An arginine on a helix of the target, the CRISPR-associated endoribonuclease Cas2 from Bacillales, lay at the centre of the modelled site, held by acidic side chains from both chains of an antibody Fv. All structures and binding effects described here were computed, not measured.

Target sequence: MRRYVIVSYDISDPRRWRKVYKIVRGYGTHIQYSVFLCQLTERDEAELRELLLDVIHHSMDQVIFARLGTVQSKAAERNMTCIGRDFVPMDLKGFVF

Starting design: VH: QVQLQQSGAEVMKPGASVKISCKGTGYTDTDGFIEWVKQRPGHGLERIGEILELFDATNYNEKFRGKATFTADKSSKTAYMQLSSLTSEDSAVYYCARESINSHALEYWGQGTSVTVSS VL: DVLMTQTPLSLPVSLGDQASISCRSSQSLRDNSGYPSLEWYLQKPGQSPKLLIYKNSNRASGVPDRFSGSGSGTDFTLKISRVEAEDLGVYYCFQDFGEPSTFGGGTKLEIK

Co-folded model of the target and the binder:
């Protein structure tokens, strides 16, 4: 079962930030500086967590996973709203939900 | 089609600075890294560092920290590398290269900029 | 730094031969999908480098199927099943797992 997950990270070192960015972009699309919308199975999320744990500094860095619901339910369209700059110019409009 | 066009060859004196440009066309996204690569005559390829235009995030090989400085102009899709305090060891061809969205590898390369440092 | 050691430094061949180029890393390579973060590039005389292989075994767009990448951990191989004149040049492996990212020293493929 594939789920929408917001992955948000705060990485204090530029070299670790680069690695985190390159890892997470393999699982989703960026929506803000350090925020991605990902579509993950349970296995995908476990893999992502393992990869990030190898890279982050456990006391200086933070990664938050916020699950929004299944892809079949179109949870991103229902559970995400936006003010200011629209999602429409982002790649989310190009992905059919 | 994606193209990277670099500025022309430079002949420089020791101690001077030079700024090389890399203008991209044929893509609209800004979320790929622009890499800078050095190739001295008779030597292989050496990665200098990178810039992510989207966030102006830079990363340098420590060997080149203080030697190279990256900047970018998102509106013109142009990346820049400045080399300071030039010596004969800086004489090389310098490439810019950009990731593709499909491979996240350096699919697009500029034509190279030759820098010659002579007294 | 992750050291990338390529062998041989020079590989003379006849057209139509199979060629094999080795790349060894000083530490094990990993990527997001469990594939190593290993790439192969070809630089023909007077030209910019060209991407051949990414993530160890994936051919870039327009790269003929006579090119194949394989290996894991610390040992990687690029094979060319039937060398053509357009394949001549210098081959570089590249890792983007360790910091800094590094190229191998190069392998020159040339006519015997």
């Amino acid at each position: 079962m594939r789920r929408y997950v917001i992955v948000s990270y705060d990485i204090s070192d530029p070299r670790r930030w680069r690695k985190v960015y390159k890892i997470v972009r393999g699982y989703g699309t960026h929506i803000q500086y350090s925020v991605f919308l990902c579509q993950l199975t349970e296995r995908d999320e476990a893999e992502l967590r393992e990869l990030l744990l190898d890279v982050i500094h456990h006391s200086m860095d933070q990664v938050i996973f916020a699950r929004l619901g299944t892809v079949q339910s179109k949870a991103a369209e229902r559970n995400m709203t936006c003010i200011g700059r629209d999602f429409v110019p982002m790649d989310l409009k190009g992905f059919v939900f | 089609q994606v193209q990277l066009q670099q500025s022309g060859a430079e002949v420089m004196k020791p101690g001077a600075s030079v700024k090389i440009s890399c203008k991209g066309t044929g893509y609209t996204d800004t979320d790929g890294f622009i890499e800078w690569v050095k190739q001295r005559p008779g030597h292989g390829l050496e990665r200098i560092g990178e810039i992510l235009e989207l966030f102006d995030a830079t990363n340098y090989n420590e060997k080149f920290r203080g030697k190279a400085t990256f900047t970018a102009d998102k509106s013109s899709k142009t990346a820049y590398m400045q080399l300071s305090s030039l010596t004969s060891e800086d004489s090389a061809v310098y490439y810019c290269a950009r990731e593709s969205i499909n491979s996240h590898a350096l699919e697009y390369w500029g034509q190279g900029t030759s820098v010659t440092v002579s007294s | 730094d992750v050291l990338m050691t390529q062998t041989p430094l020079s590989l003379p061949v006849s057209l139509g031969d199979q060629a094999s180029i080795s790349c060894r890393s000083s530490q094990s390579l990993r990527d997001n999908s469990g594939y190593p973060s290993l790439e192969w590039y070809l630089q023909k005389p007077g030209q910019s480098p060209k991407l051949l292989i990414y993530k160890n075994s994936n051919r870039a767009s327009g790269v003929p199927d006579r090119f194949s990448g394989s290996g894991s951990g610390t040992d990687f191989t690029l094979k060319i099943s039937r060398v053509e004149a357009e394949d001549l040049g210098v081959y570089y492996c590249f890792q983007d797992f360790g910091e800094p990212s590094t190229f191998g020293g190069g392998t020159k493929l040339e006519i015997k």

Residues are numbered sequentially along each chain, not by an antibody scheme. The central arginine, target R18, formed a basic patch with R15, K19, K22 and R25, beside the target's aromatic W17, Y21, H30 and Y33.

## Heavy-chain D31H

Heavy-chain D31 in CDR-H1, replaced here by histidine, had rested against target H30 and hydrogen-bonded through its backbone to target Y21. Predicted binding was much weaker, and the starting design remained the baseline. The variant could not be placed reliably, so no contacts explained the loss.

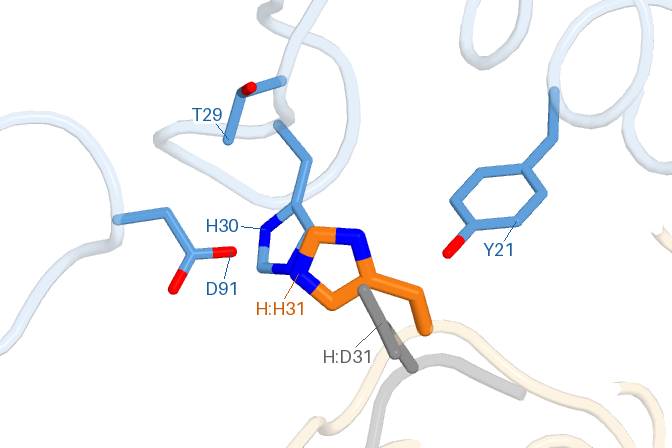
Heavy-chain D31H laid onto the earlier pose, with the old side chain gray, the new one orange and target Y21, T29, H30 and D91 blue. Dashes in these pictures mark polar contacts in a single prediction; the discussion ignores those that don't recur across predictions.

## Light-chain N32L

Leucine replaced light-chain N32, a CDR-L1 residue lying against target L51. Predicted binding was essentially unchanged, and the substitution was not kept. Leucine made the same contact, suggesting that a more hydrophobic side chain added little here.

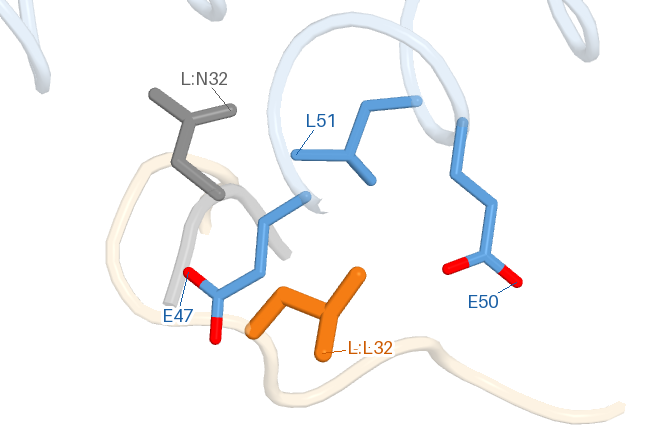
Light-chain N32L near target E47, E50 and L51, with the old binder laid onto the new pose.

## Heavy-chain D31G/A57P

This variant removed the side chain of heavy-chain D31, the neighbour of target Y21 and H30, and put proline at CDR-H2 A57, which had grazed target W17. The predicted effect was strongly negative, and the pair was discarded. No dependable pose emerged. Glycine loosens a backbone and proline restricts it, so either could have disturbed its loop.

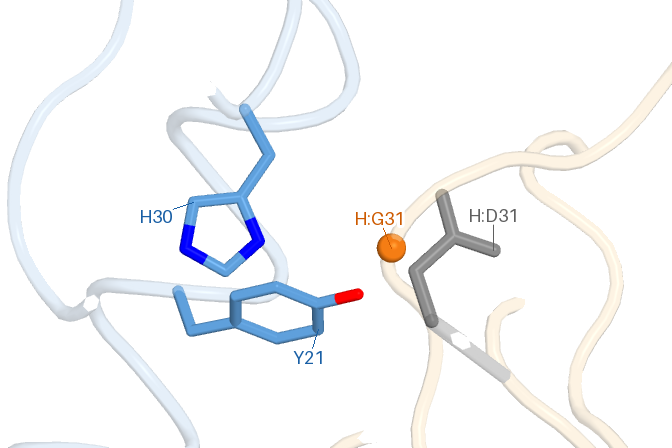
Heavy-chain D31G with target Y21 and H30.

## Heavy-chain E50T / light-chain S101Q

Threonine replaced heavy-chain E50 in CDR-H2, which had formed salt bridges with target R18 and K22. Glutamine replaced light-chain S101 in CDR-L3, only marginally in contact with R18. Together they were predicted to weaken binding and were dropped. The pose was uncertain; losing a carboxylate beside the basic patch was a plausible cause, but was not tested alone.

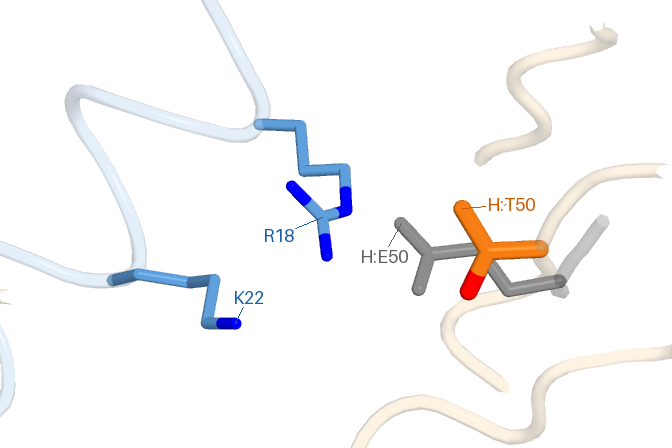
Heavy-chain E50T with target R18 and K22.

## Heavy-chain F55Y/E99D

Heavy-chain F55 in CDR-H2, packed against target W17, Q32 and Y33, became tyrosine. Heavy-chain E99 in CDR-H3, salt-bridged to target K22 and R25, was shortened to aspartate. Predicted binding was stronger, and this variant became the baseline.

Y55 hydrogen-bonded to target H30 and the backbone of Q32 and Y33, while D99 kept only the R25 bridge. Heavy-chain I101 gained contact with target R25, and light-chain N32 lost its packing on target L51. Either the added hydroxyl or a resettled CDR-H3 could have accounted for the gain.

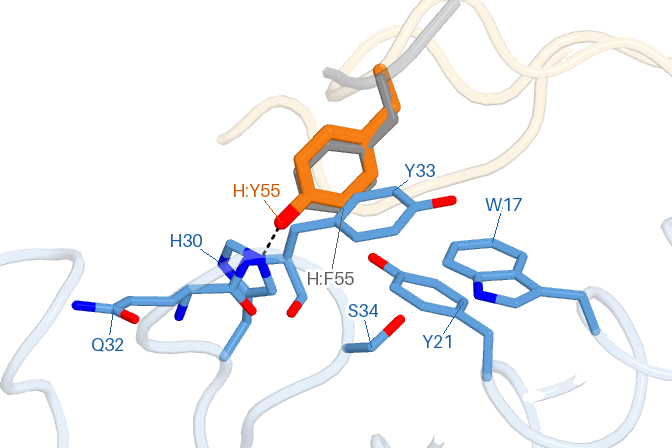
Heavy-chain F55Y with target W17, Y21, H30, Q32, Y33 and S34.

## Heavy-chain L52F / light-chain Y35F

Phenylalanine replaced both heavy-chain L52 in CDR-H2, which sat against target W17 and Y21, and light-chain Y35 in CDR-L1, which brushed target L51. The predicted effect was negative, so the baseline stood.

F52 kept both aromatic partners and F35 met target I23. However, heavy-chain D31 lost a backbone hydrogen bond to target R25, and heavy-chain L54 and N59 lost their packing on target H30 and R18, respectively. The bulkier ring at position 52 may have displaced its neighbours.

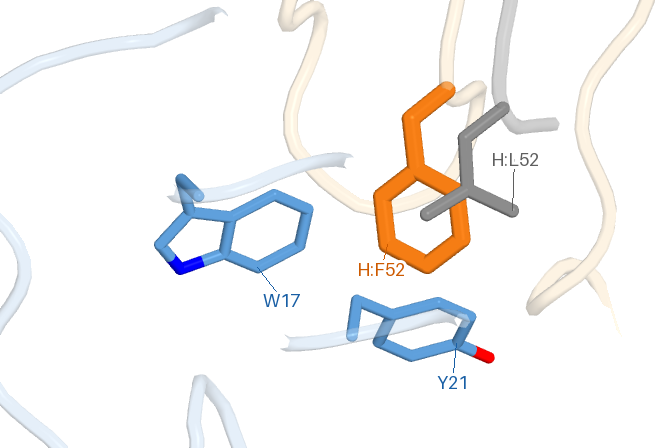
Heavy-chain L52F with target W17 and Y21.

## Heavy-chain D31N

Heavy-chain D31, whose backbone bonded to target Y21 and R25 in the baseline, became asparagine. Predicted binding held steady, and aspartate was retained. Both bonds survived amid some contact changes elsewhere. Given the results with histidine and glycine, size and shape probably mattered more here than charge.

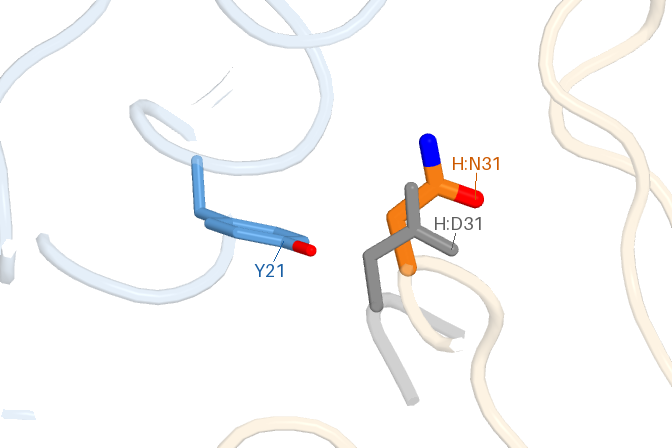
Heavy-chain D31N with target Y21.

## Heavy-chain H104N

Asparagine replaced heavy-chain H104 in CDR-H3, which had only skimmed target K22, R25 and G26. The substitution was predicted to strengthen binding and was carried forward.

N104 packed against target K22 and hydrogen-bonded to its backbone and to R25, while heavy-chain D99 regained a salt bridge with K22. The compact amide apparently reached polar partners on the helix that the ring could not.

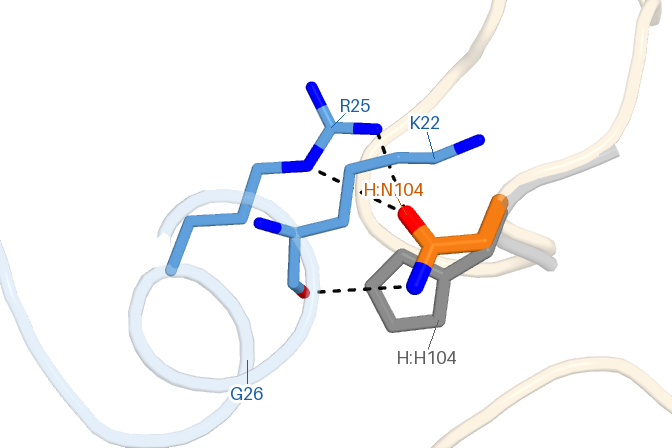
Heavy-chain H104N with target K22, R25 and G26.

## Heavy-chain F33Y

A hydroxyl was added to heavy-chain F33, the CDR-H1 ring lying across target R18, Y21 and K22. The predicted effect was neutral, and the baseline stayed. Tyrosine kept the same partners, and heavy-chain N104 gained a backbone hydrogen bond to K22. The ring itself seemed to supply the useful contact.

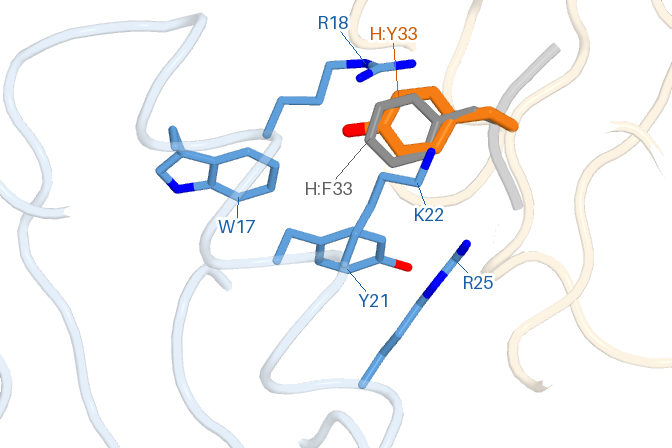
Heavy-chain F33Y with target W17, R18, Y21, K22 and R25.

## Heavy-chain S100M

Heavy-chain S100 in CDR-H3, just within reach of target R25, became methionine. This left predicted binding about the same and was not adopted. The longer side chain engaged R25 no more closely, probably explaining the lack of effect.

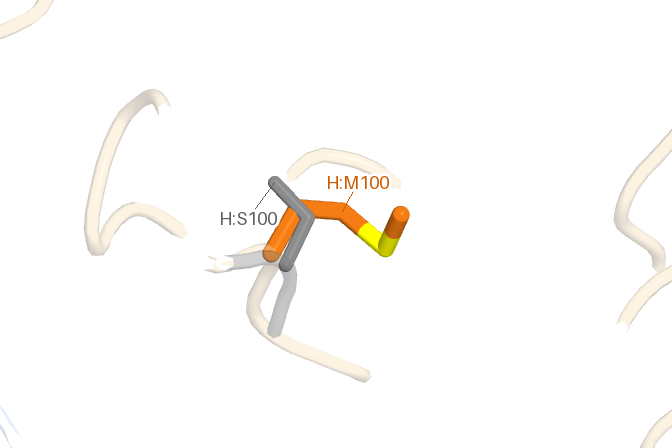
Heavy-chain S100M, with no target residue close enough to be drawn.

## Light-chain Y35F

Light-chain Y35, by now packed against target K19 and I23, was changed to phenylalanine on its own. Predicted binding was similar, and tyrosine stayed. Both contacts persisted without the hydroxyl. This pointed to heavy-chain L52F as the likelier cause of the earlier paired loss, although the baseline had since changed.

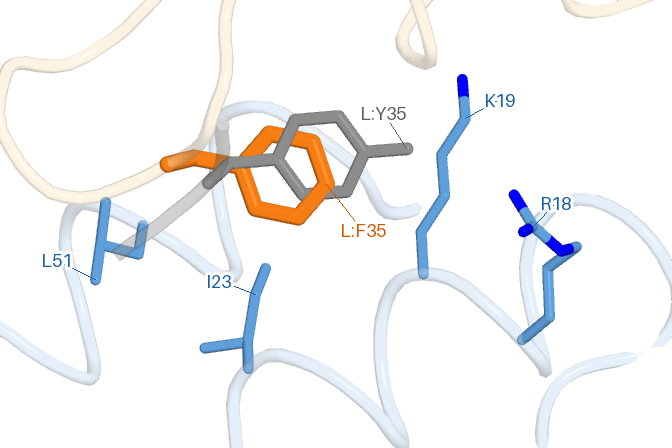
Light-chain Y35F with target R18, K19, I23 and L51.

## Heavy-chain N104Y

Tyrosine replaced heavy-chain N104, which had hydrogen-bonded to target R25 and the K22 backbone. The substitution was predicted to weaken binding greatly and was rejected. Y104 made only glancing contact with target K22, I23 and G26, and light-chain R30 lost its salt bridge to target D54. Like histidine, this ring seemed unable to fit where the small amide had bonded.

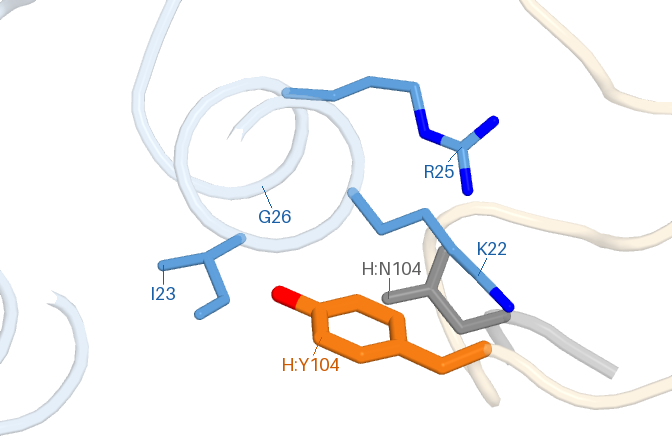
Heavy-chain N104Y with target K22, I23, R25 and G26.

## Heavy-chain A57R / light-chain F97V

Heavy-chain A57, without a stable target contact, became arginine. Light-chain F97 in CDR-L3, whose backbone bonded to target K19, became valine. There was little net change in predicted binding, and neither was kept.

R57 lay against target W17 and hydrogen-bonded to target Y33, while light-chain D96, V97 and G98 bonded to target R15. Heavy-chain Y55 lost its bond to the Y33 backbone, and light-chain E99 its packing on R15, so gains and losses may have cancelled.

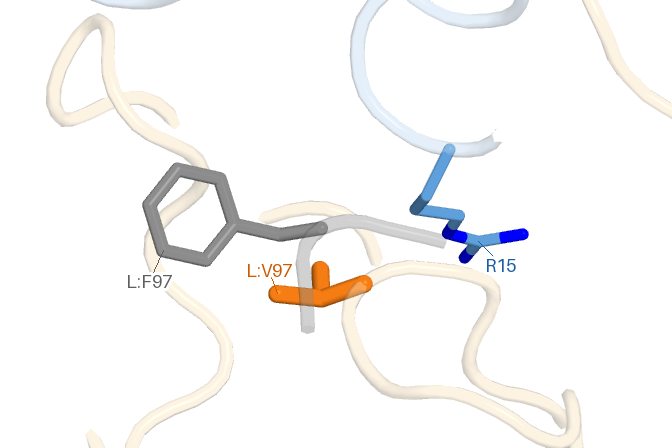
Light-chain F97V with target R15.

## Heavy-chain D29N/Y55W

Asparagine replaced heavy-chain D29 in CDR-H1, which had no lasting target contact. Tryptophan replaced heavy-chain Y55, the hydrogen-bond partner of target H30, Q32 and Y33. Predicted binding was comparable, leaving the baseline in place. N29 remained unengaged, while W55 lost the hydrogen bonds and lay against target W17, Q32 and Y33. Its broader ring may have compensated.

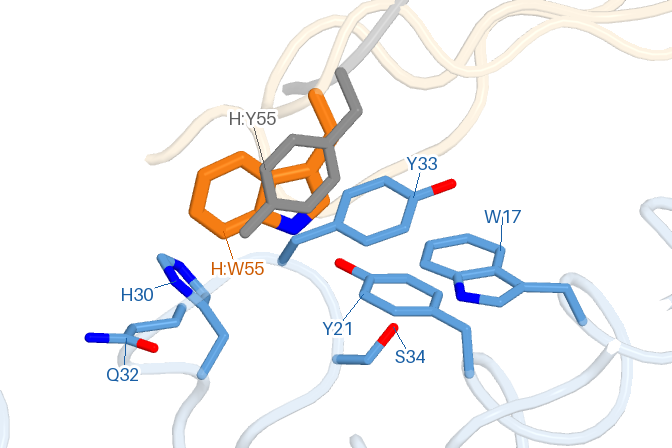
Heavy-chain Y55W with target W17, Y21, H30, Q32, Y33 and S34.

## Heavy-chain Y55N

Heavy-chain Y55, bonded to target H30 and the Q32 and Y33 backbone, was next reduced to asparagine. The predicted effect was negligible, and tyrosine was retained. N55 touched only target Y33, but heavy-chain D31 gained a hydrogen bond to target H30, and heavy-chain L54 met target Y21 and Y33. Neighbours apparently made up for the missing ring and its bonds.

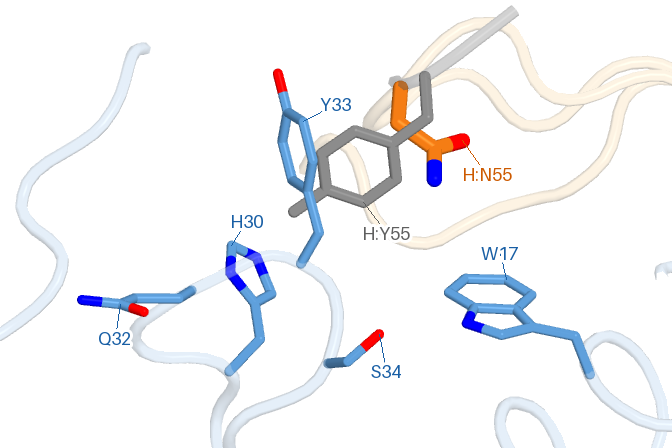
Heavy-chain Y55N with target W17, H30, Q32, Y33 and S34.

## Heavy-chain I101E / light-chain G34V

Glutamate replaced heavy-chain I101 in CDR-H3, which leaned on target R25, and valine replaced light-chain G34 in CDR-L1, which grazed target L51. Predicted binding scarcely moved, and the pair was set aside. E101 packed against R25 without forming a salt bridge, and V34 had no persistent contact. Another acid may have offered little because heavy-chain D99 already paired with R25.

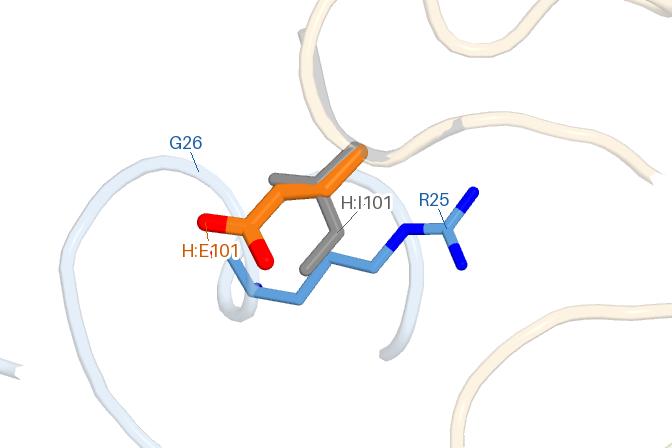
Heavy-chain I101E with target R25 and G26.

## Final design and target preferences

The best design carried heavy-chain F55Y/E99D/H104N. Its predicted binding was much stronger than that of the starting design, and its interface was modelled with moderate confidence.

Final design: VH: QVQLQQSGAEVMKPGASVKISCKGTGYTDTDGFIEWVKQRPGHGLERIGEILELYDATNYNEKFRGKATFTADKSSKTAYMQLSSLTSEDSAVYYCARDSINSNALEYWGQGTSVTVSS VL: DVLMTQTPLSLPVSLGDQASISCRSSQSLRDNSGYPSLEWYLQKPGQSPKLLIYKNSNRASGVPDRFSGSGSGTDFTLKISRVEAEDLGVYYCFQDFGEPSTFGGGTKLEIK

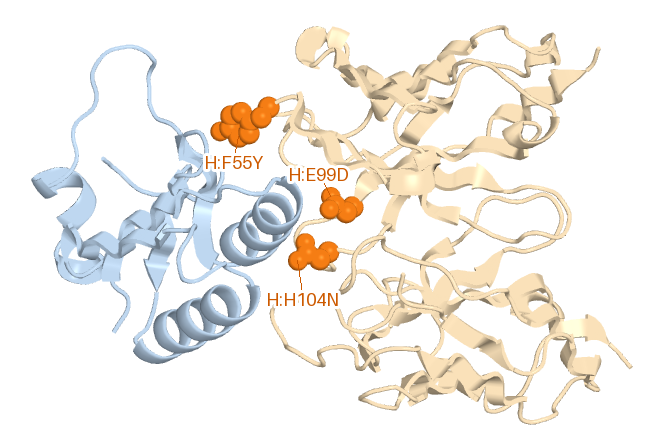
The final complex, with the target pale blue, the binder pale orange and side chains that differ from the start as orange spheres.

The predictions favoured acidic side chains around the target's basic helix. Heavy-chain E35 and E50 and light-chain D96 and E99 paired with target R18, while heavy-chain D99 bridged target K22 and R25. The clearest single preference was for a small hydrogen-bonding amide at heavy-chain 104, beside those last two residues.

For packing, the predictions favoured keeping a ring at heavy-chain 33 and leucine at heavy-chain 52, both against target Y21. Heavy-chain 31 accepted aspartate or asparagine, heavy-chain 55 tolerated tyrosine, tryptophan or asparagine, and light-chain 35 did not need its hydroxyl. The predictions argued against histidine at heavy-chain 31 and rings at heavy-chain 104. With less certainty, because each came in a pair, they also disfavoured heavy-chain D31G/A57P, removing the acid at heavy-chain 50 and enlarging heavy-chain 52.